Side-chain substitutions in a minibinder against a Microbulbifer YchJ-like protein

The target is a YchJ-like middle NTF2-like domain-containing protein from Microbulbifer. The site considered here takes in several strands, a short helical stretch and the neighboring loops.

Target sequence, possibly one domain of the full protein: MSQLCHCCSGKPFAHCCGLYLSGQAYPNTAEALMRSRFSAYVTGNLPYLRKSWHPDTCPDLSADDLNTDWCRLEVVKSKQGLKKSVVEFTAWFRNGDGSGESALHEISLFKLYKKRWVYVEPLSDWP

Starting binder, a 64-residue minibinder with two helices: NELEKLYEIVEKQEKEVKAKIKEFRKTGNSSDAKEYVELLYESWKLRRMLRILKKLIEKEKAQQ

Predicted structure:
């Protein structure tokens, strides 16, 4: 029995974000990191979210940060640079009143920090 | 002292934003998604400010 990855890549979880969340590997692109962070939100993995967040921008995360019911992800496009990368995506969460889903659209900045890609902050526009 | 006053102000704001987020999760719908996401970003920003202020307060006390 194989579960599809929460990040909606179409791959089995064990062969997609599961590799990263378990610590078997670490994402080598910003897109892979972003997908793994989405999966971390879905599965409640606070340590992974802290590890993958730039220390200058990381909030003091708590269990409340995991209470959004994220359910679907679509990567729109990405630009993989040597030290800076950008990923544009749409993510959906289930509404608390049962009325369906709502969409978040974000353009996210990622940087290479100590040889790992980390999330930095949302951007207003594509750079 | 001034840092501690600022910390209390930001902490109050953070609690108010957190309360709005909690209420939104119970009653929100698709027409309000932008507002919800903006509250999430604001919560992150406020908690980052609290972390920075806490470090500055601890540093100031250690120098006394």
């Amino acid at each position: 029995m194989s579960q599809l990855c929460h990040c909606c890549s179409g791959k089995p979880f064990a062969h997609c974000c599961g590799l990263y969340l378990s610590g078997q590997a670490y994402p080598n692109t910003a897109e892979a990191l972003m997908r793994s962070r989405f999966s971390a939100y879905v599965t409640g993995n606070l340590p992974y979210l802290r590890k993958s967040w730039h220390p200058d921008t990381c909030p003091d995360l708590s269990a409340d940060d995991l209470n959004t019911d994220w359910c679907r992800l679509e990567v729109v496009k990405s630009k993989q640079g040597l030290k800076k990368s950008v990923v544009e995506f749409t993510a959906w969460f289930r509404n608390g009143d049962g009325s369906g889903e709502s969409a978040l659209h974000e353009i996210s900045l990622f940087k290479l920090y100590k040889k790992r890609w980390v999330y930095v902050e949302p951007l207003s526009d594509w750079p | 002292n001034e840092l501690e006053k600022l910390y209390e102000i930001v902490e109050k704001q953070e609690k108010e934003v957190k309360a709005k987020i909690k209420e939104f999760r119970k009653t929100g719908n698709s027409s309000d998604a932008k507002e919800y996401v903006e509250l999430l970003y604001e919560s992150w920003k406020l908690r980052r400010m609290l972390r920075i202020l806490k470090k500055l307060i601890e540093k100031e006390k250690a120098q006394q």

All structures and binding outcomes below are computational estimates, and none has been measured. The starting design cannot be placed reliably on the target. It serves as the first reference, meaning the best design so far, from which each mutant is made and against which it is judged. Substitutions are always in the binder.

1. S30M with R48E, both in helix 2, is computed to be unfavorable. Neither the mutant nor the reference has a dependable docked position, so contacts cannot explain the difference. The reference stays.

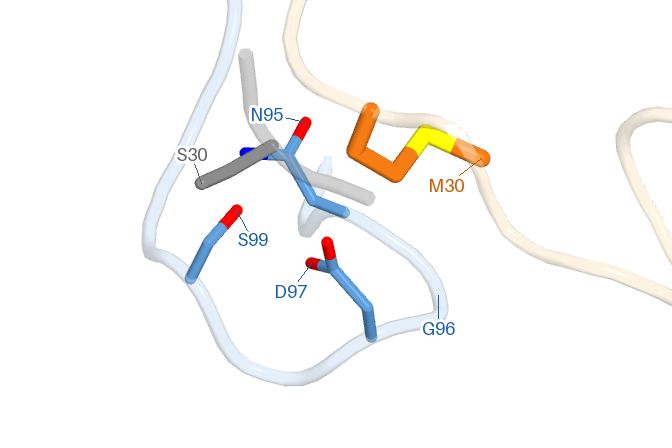
S30M near target Asn95, Gly96, Asp97 and Ser99, with the old binder laid onto the new pose, the old side chain gray, the new one orange and target residues blue. Each close-up shows one of several predicted models, with close polar atoms joined by dashes; the discussion ignores those that don't recur across predictions.

2. R51K, in helix 2, is computed to be strongly favorable. The binder now takes a defined position, with Lys51 donating a hydrogen bond to the backbone of target Cys58. Both side chains are positive, so the gain probably reflects shape: slender lysine may fit beside this loop where arginine's broad guanidinium group does not. This mutant becomes the reference.

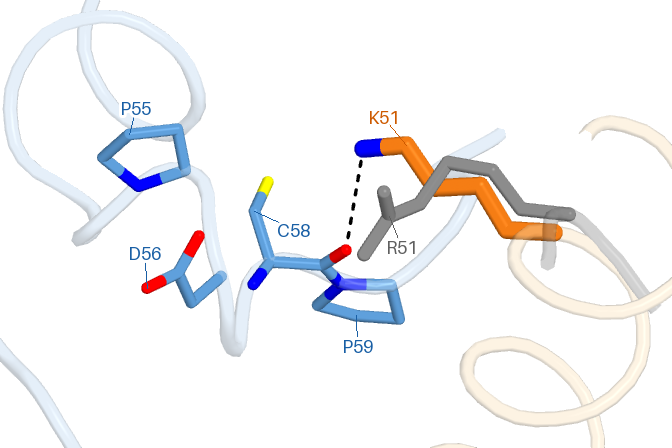
R51K beside target Pro55, Asp56, Cys58 and Pro59.

3. Combining W44M with the reversal K51R is computed to be strongly unfavorable. Binder Trp44 lies against target Trp53 and Pro59, whereas Met44 meets Pro59, Leu61 and Asp65. Arg51 only grazes the target, without the bond to Cys58. New contacts form elsewhere, but Gly28, in the binder's connecting loop, loses its backbone hydrogen bonds to target Gly96 and Asp97. Either the missing indole ring or the returning arginine could be responsible, and neither substitution is kept.

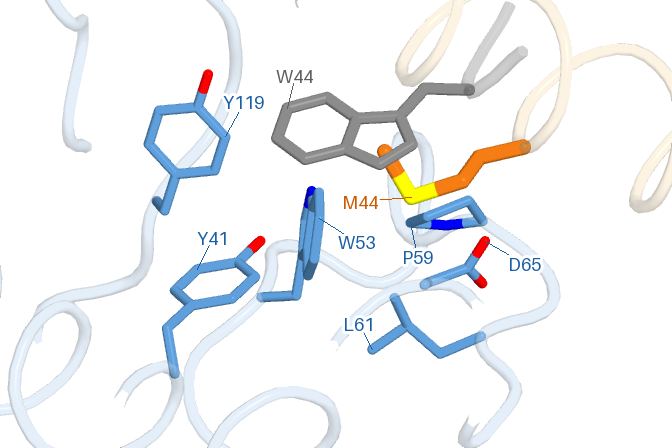
W44M among target Trp53, Pro59, Leu61 and Asp65.

4. A33T, early in helix 2, is computed to be unfavorable. Alanine sits lightly beside target Phe93 and Ser102, and threonine makes fuller contact with Ser102. Binder Trp44 also gains contacts, but Gly28 loses its bond to target Gly96. The branched side chain may nudge the nearby binder loop out of position. Alanine stays.

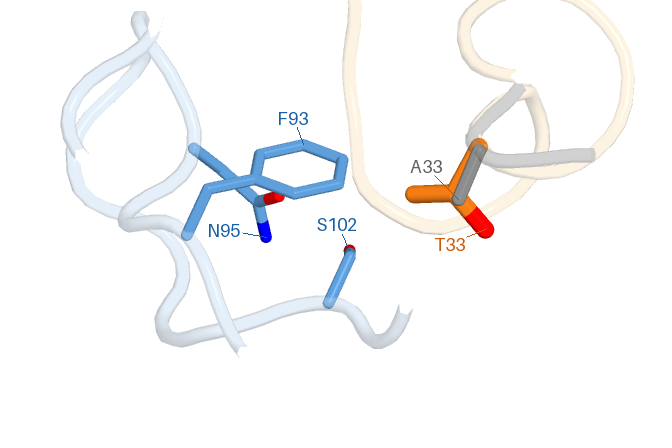
A33T next to target Phe93, Asn95 and Ser102.

5. For K51M, the computed effect is neutral. Methionine gives up the hydrogen bond to target Cys58 and rests against Pro59 and Asp60 instead. Neither that bond nor a positive charge seems essential, and a slim, flexible chain may be what lysine and methionine both supply. The reference keeps Lys51.

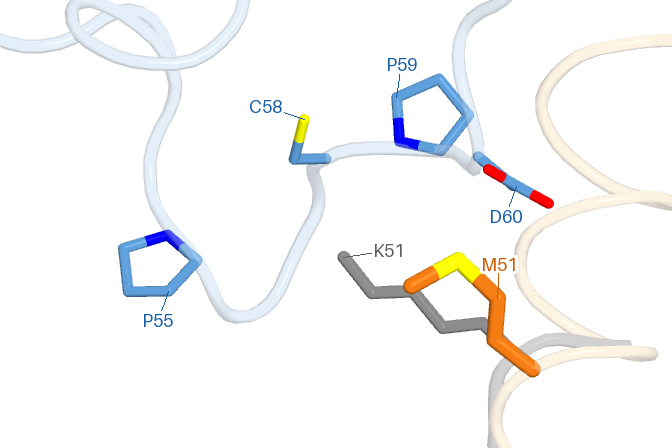
K51M alongside target Cys58, Pro59 and Asp60.

6. Y41W, in the middle of helix 2, is computed to be highly unfavorable. The binder's tyrosine hydrogen-bonds to target Glu106 and lies against Pro122. Tryptophan keeps Pro122 and reaches Tyr119 but loses Glu106. Binder Gly28 also loses its backbone bonds, and binder Val37 leaves target Phe93, suggesting that the larger ring unsettles the wider interface. Tyrosine is retained.

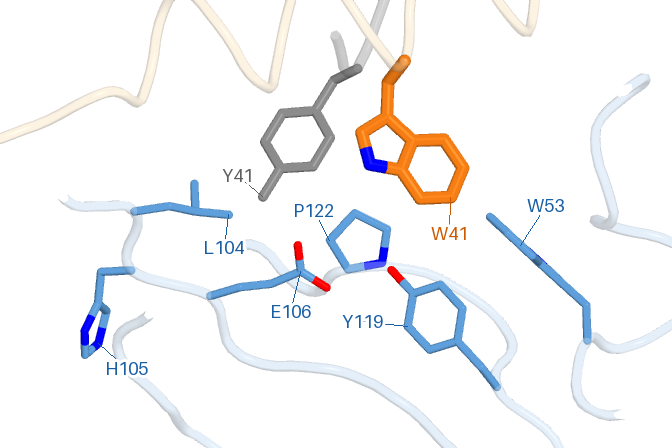
Y41W facing target Glu106, Tyr119 and Pro122.

7. Together, T27S, Y41E and R47Y are computed to be strongly unfavorable, and the binder no longer docks convincingly. In the reference, Thr27 is peripheral, Tyr41 bonds to target Glu106, and Arg47 both bonds to the backbone of target Asp60 and forms a salt bridge with Asp65. Adding a carboxylate near one acid while removing the positive partner of another is plausibly costly, though the effects cannot be separated. All three are dropped.

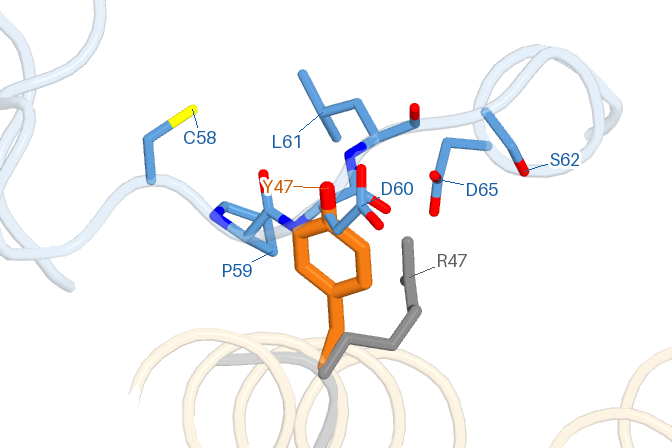
R47Y near target Asp60, Leu61, Ser62 and Asp65, with the mutant laid onto the earlier design's pose.

8. The charge reversal K51E is computed to be very unfavorable. Again no reliable complex is predicted. Glutamate cannot donate lysine's hydrogen bond to target Cys58, but neither could the tolerated methionine. The likelier problem is a negative charge close to backbone carbonyls and target Asp60. Lys51 remains.

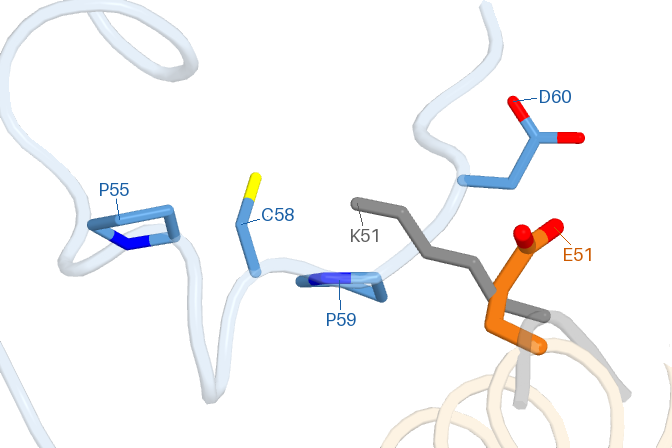
K51E with target Pro55, Cys58, Pro59 and Asp60.

9. Pairing N29S in the loop with Y36F in helix 2 is computed to be favorable. Ser29, like asparagine, only skims target Asn95, Asp97 and Ser99. Phe36 keeps the contact with target Phe93 and replaces tyrosine's hydrogen bond to Thr68 with nonpolar contact, while binder Arg25 now bonds to that threonine. Removing the hydroxyl may let the ring settle better, but neither substitution is tested alone. Both enter the reference.

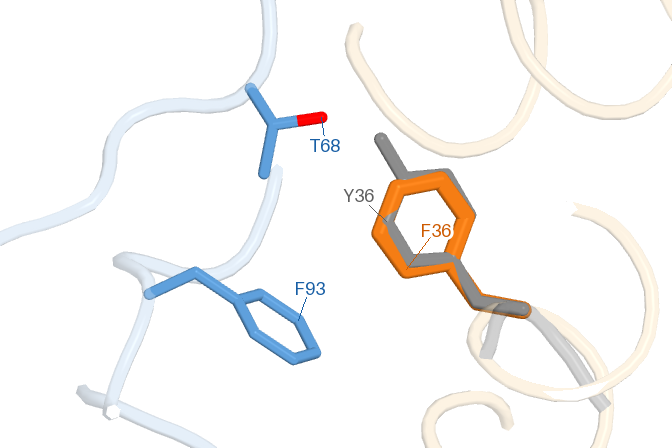
Y36F beside target Thr68 and Phe93.

10. A mutant carrying F36R and Y41I is computed to be strongly unfavorable. Arg36 gives up phenylalanine's fit against target Thr68 and Phe93, and Ile41 meets Leu104 in place of Glu106 and Pro122. The binder shifts, and its Arg25 loses hold of target Asp64, Asn67 and Thr68. One or both aromatic rings probably help set the position of helix 2, and the reference keeps them.

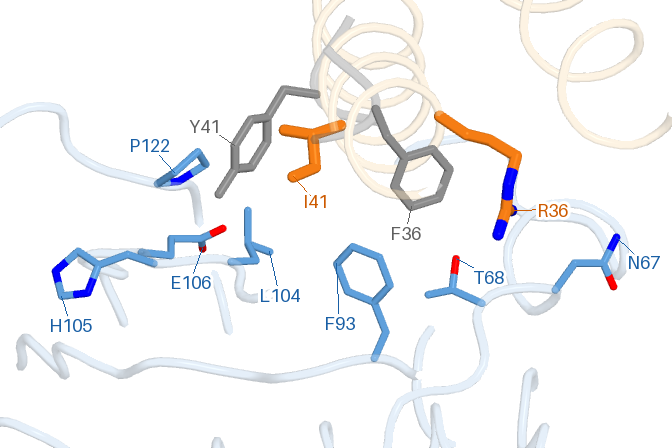
Y41I and F36R with target Thr68, Phe93, Leu104, Glu106 and Pro122.

11. K22L and R25N in helix 1, with R48L in helix 2, are computed to be favorable. Leu22 trades a salt bridge to target Asp64 for close contact with Asp64 and Asn67. Asn25 still meets Asn67 but lacks arginine's hydrogen bonds, and Leu48 lies against target Thr57 as arginine did. Binder Phe24, Leu40 and Arg47 gain contacts with target Asn95, Trp70 and Pro59, respectively, although binder Trp44 leaves Trp53. Shorter side chains may allow a snugger fit that outweighs the lost polar bonds. The three are carried forward as a group.

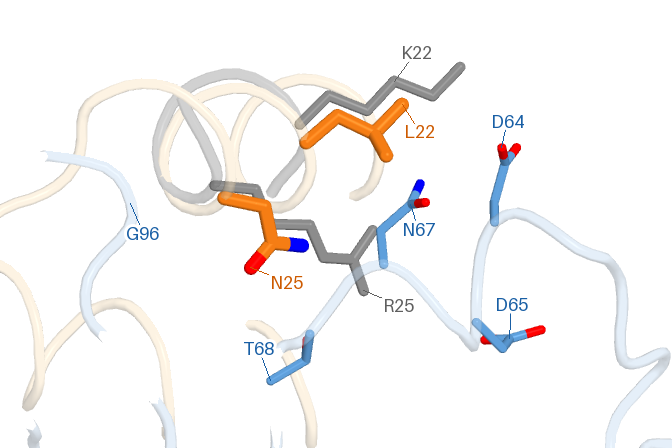
R25N and K22L opposite target Asp64, Asp65, Asn67 and Thr68.

12. The computed outcome of E14R, K18R and L48R is strongly unfavorable. Local contacts explain little: position 14 has no lasting partner, Arg18 preserves lysine's salt bridge to target Asp64, and Arg48 still meets Thr57. The losses lie elsewhere, as binder Leu22, Trp44 and Arg47 part from target Asp64, Glu121 and Pro59, respectively. Extra positive charge is thus no guarantee of better predicted binding at an acidic site. The reference is unchanged.

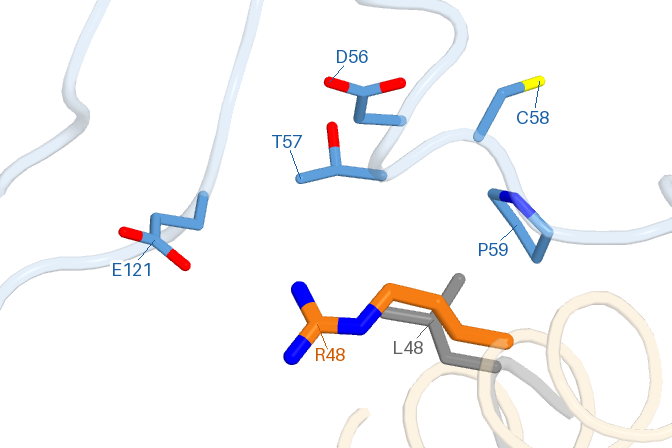
L48R near target Asp56, Thr57, Pro59 and Glu121.

13. F24K, late in helix 1, is computed to make little difference. Phenylalanine rests on target Phe93 and Asn95, while lysine merely brushes Gly96. This aromatic contact appears dispensable, but with nothing gained, Phe24 stays.

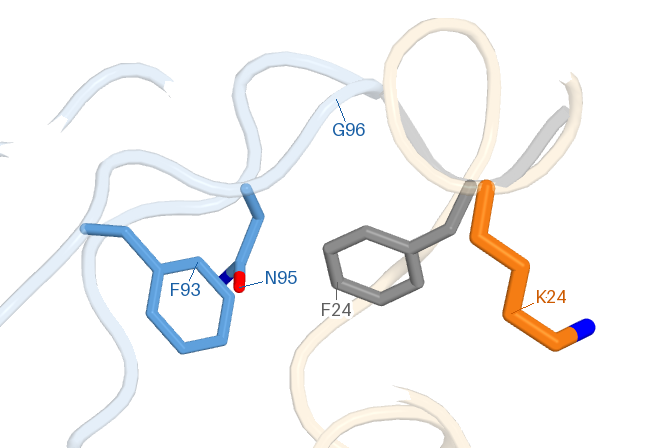
F24K with target Phe93, Asn95 and Gly96.

14. Where helix 1 enters the loop, T27L with G28R is computed to be highly unfavorable. Position 27 remains marginal to the interface, but Arg28 lacks glycine's backbone hydrogen bonds to target Gly96 and Asp97. Binder Leu22 and Phe24 lose contacts too. Glycine can adopt backbone angles and close approaches that other residues cannot, making G28R the likelier cause, although it is not isolated. Neither is adopted.

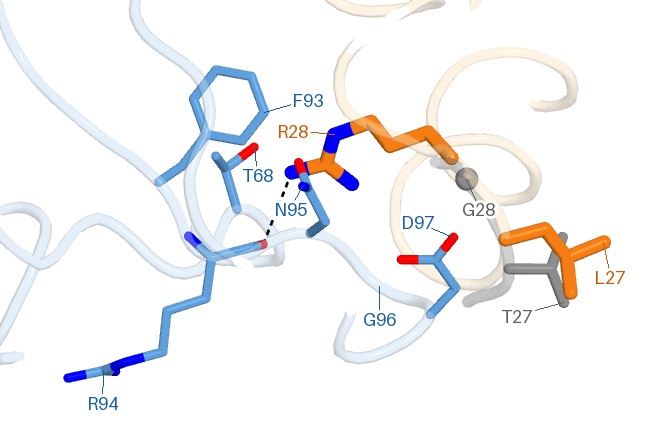
G28R and T27L beside target Phe93, Asn95, Gly96 and Asp97.

15. E14R, S30P and L48R together are computed to be strongly unfavorable. Position 14 again finds no steady partner. Pro30 meets target Asn95 and Ser99 more fully than serine did, and Arg48 adds a hydrogen bond to the backbone of target Asp56. However, binder Leu22 loses target Asp64, and Trp44 loses target Glu121. The local gains may come at the expense of overall fit, and the mutant is set aside.

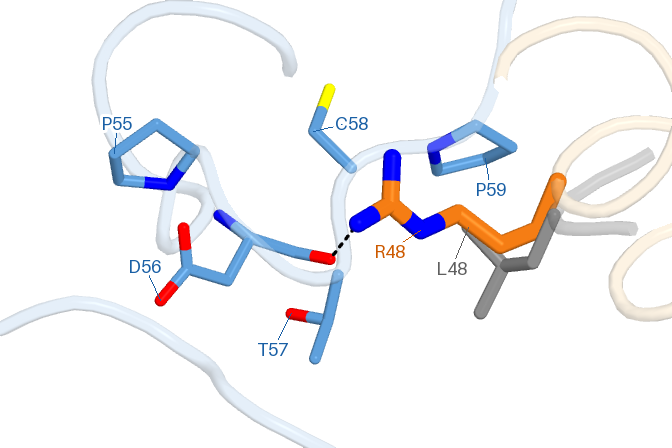
L48R alongside target Pro55, Asp56, Thr57 and Cys58.

16. With F24Y, the computed result is essentially unchanged. The ring stays on target Phe93, and the contact with Asn95 becomes a hydrogen bond. Such a bond may only replace one made to water. As with lysine, position 24 appears tolerant, and the reference stands.

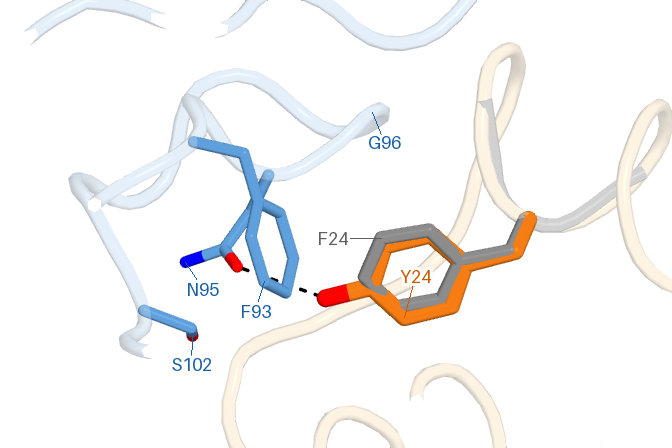
F24Y next to target Phe93, Asn95, Gly96 and Ser102.

17. The combination of K26M, A33H and L48R is computed to be very unfavorable. Position 26 stays at the fringe, His33 loses alanine's contact with target Phe93, and Arg48 scarcely reaches Thr57. Binder Leu22 and Phe24 also lose contacts. Histidine may be too bulky for a position where even threonine was unfavorable. Every mutant restoring Arg48 fares much worse and separates Leu22 from target Asp64, which casts suspicion on that arginine, although each carries other substitutions. None of these changes is kept.

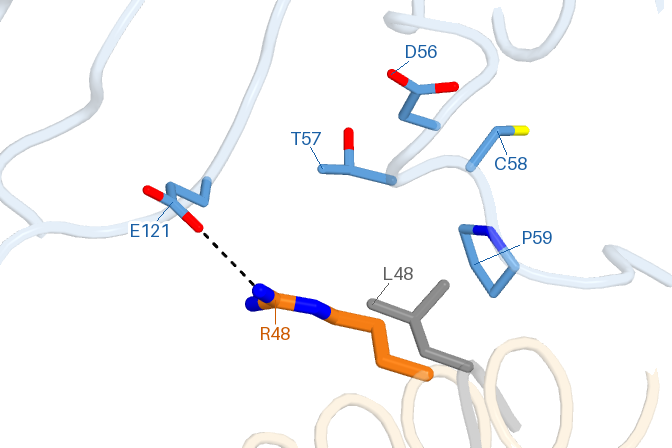
L48R with target Thr57, Cys58, Pro59 and Glu121.

The best design overall is mutant 11, which carries K22L, R25N, N29S, Y36F, R48L and R51K. Its complex is modelled with confidence, and its predicted binding is far more favorable than that of the start.

Final sequence: NELEKLYEIVEKQEKEVKAKILEFNKTGSSSDAKEFVELLYESWKLRLMLKILKKLIEKEKAQQ

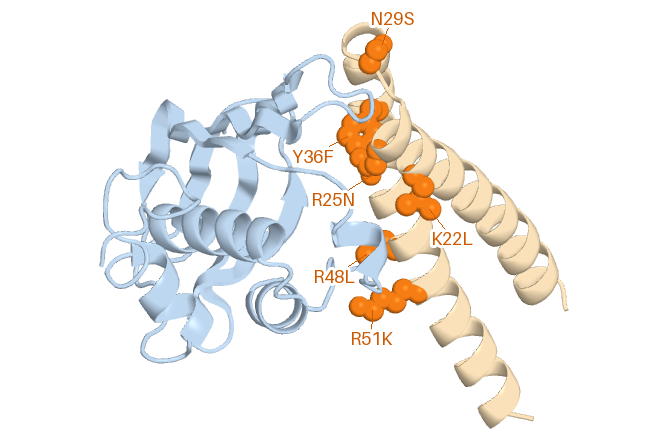
The whole final complex, with the target pale blue, the binder pale orange and side chains that differ from the start as orange spheres.

The predictions favor a binder whose second helix presents a largely nonpolar face with a few well-placed polar groups. At one end, a small Ala33 joins Phe36 and Val37 around target Phe93, while Leu40 meets target Trp70. In the middle, position 41 is best as tyrosine, with its ring on target Pro122 and its hydroxyl at Glu106. Farther along, Trp44 covers target Pro59, Glu121 and Pro122, Arg47 pairs with target Asp65, and Leu48 rests on target Thr57, although these three are varied only in combinations. Position 51 suits a slender lysine or methionine.

Outside helix 2, the favored design keeps Gly28 for backbone pairing with target Gly96 and Asp97, and sets Lys18, Leu22 and Asn25 against the patch formed by target Asp64 and Asn67. Position 24 has room for variation. The predictions argue against arginine or glutamate at binder position 51, larger residues at 33 and replacement of the tyrosine at 41. Less certainly, they also disfavor arginine at 28, 36 and 48.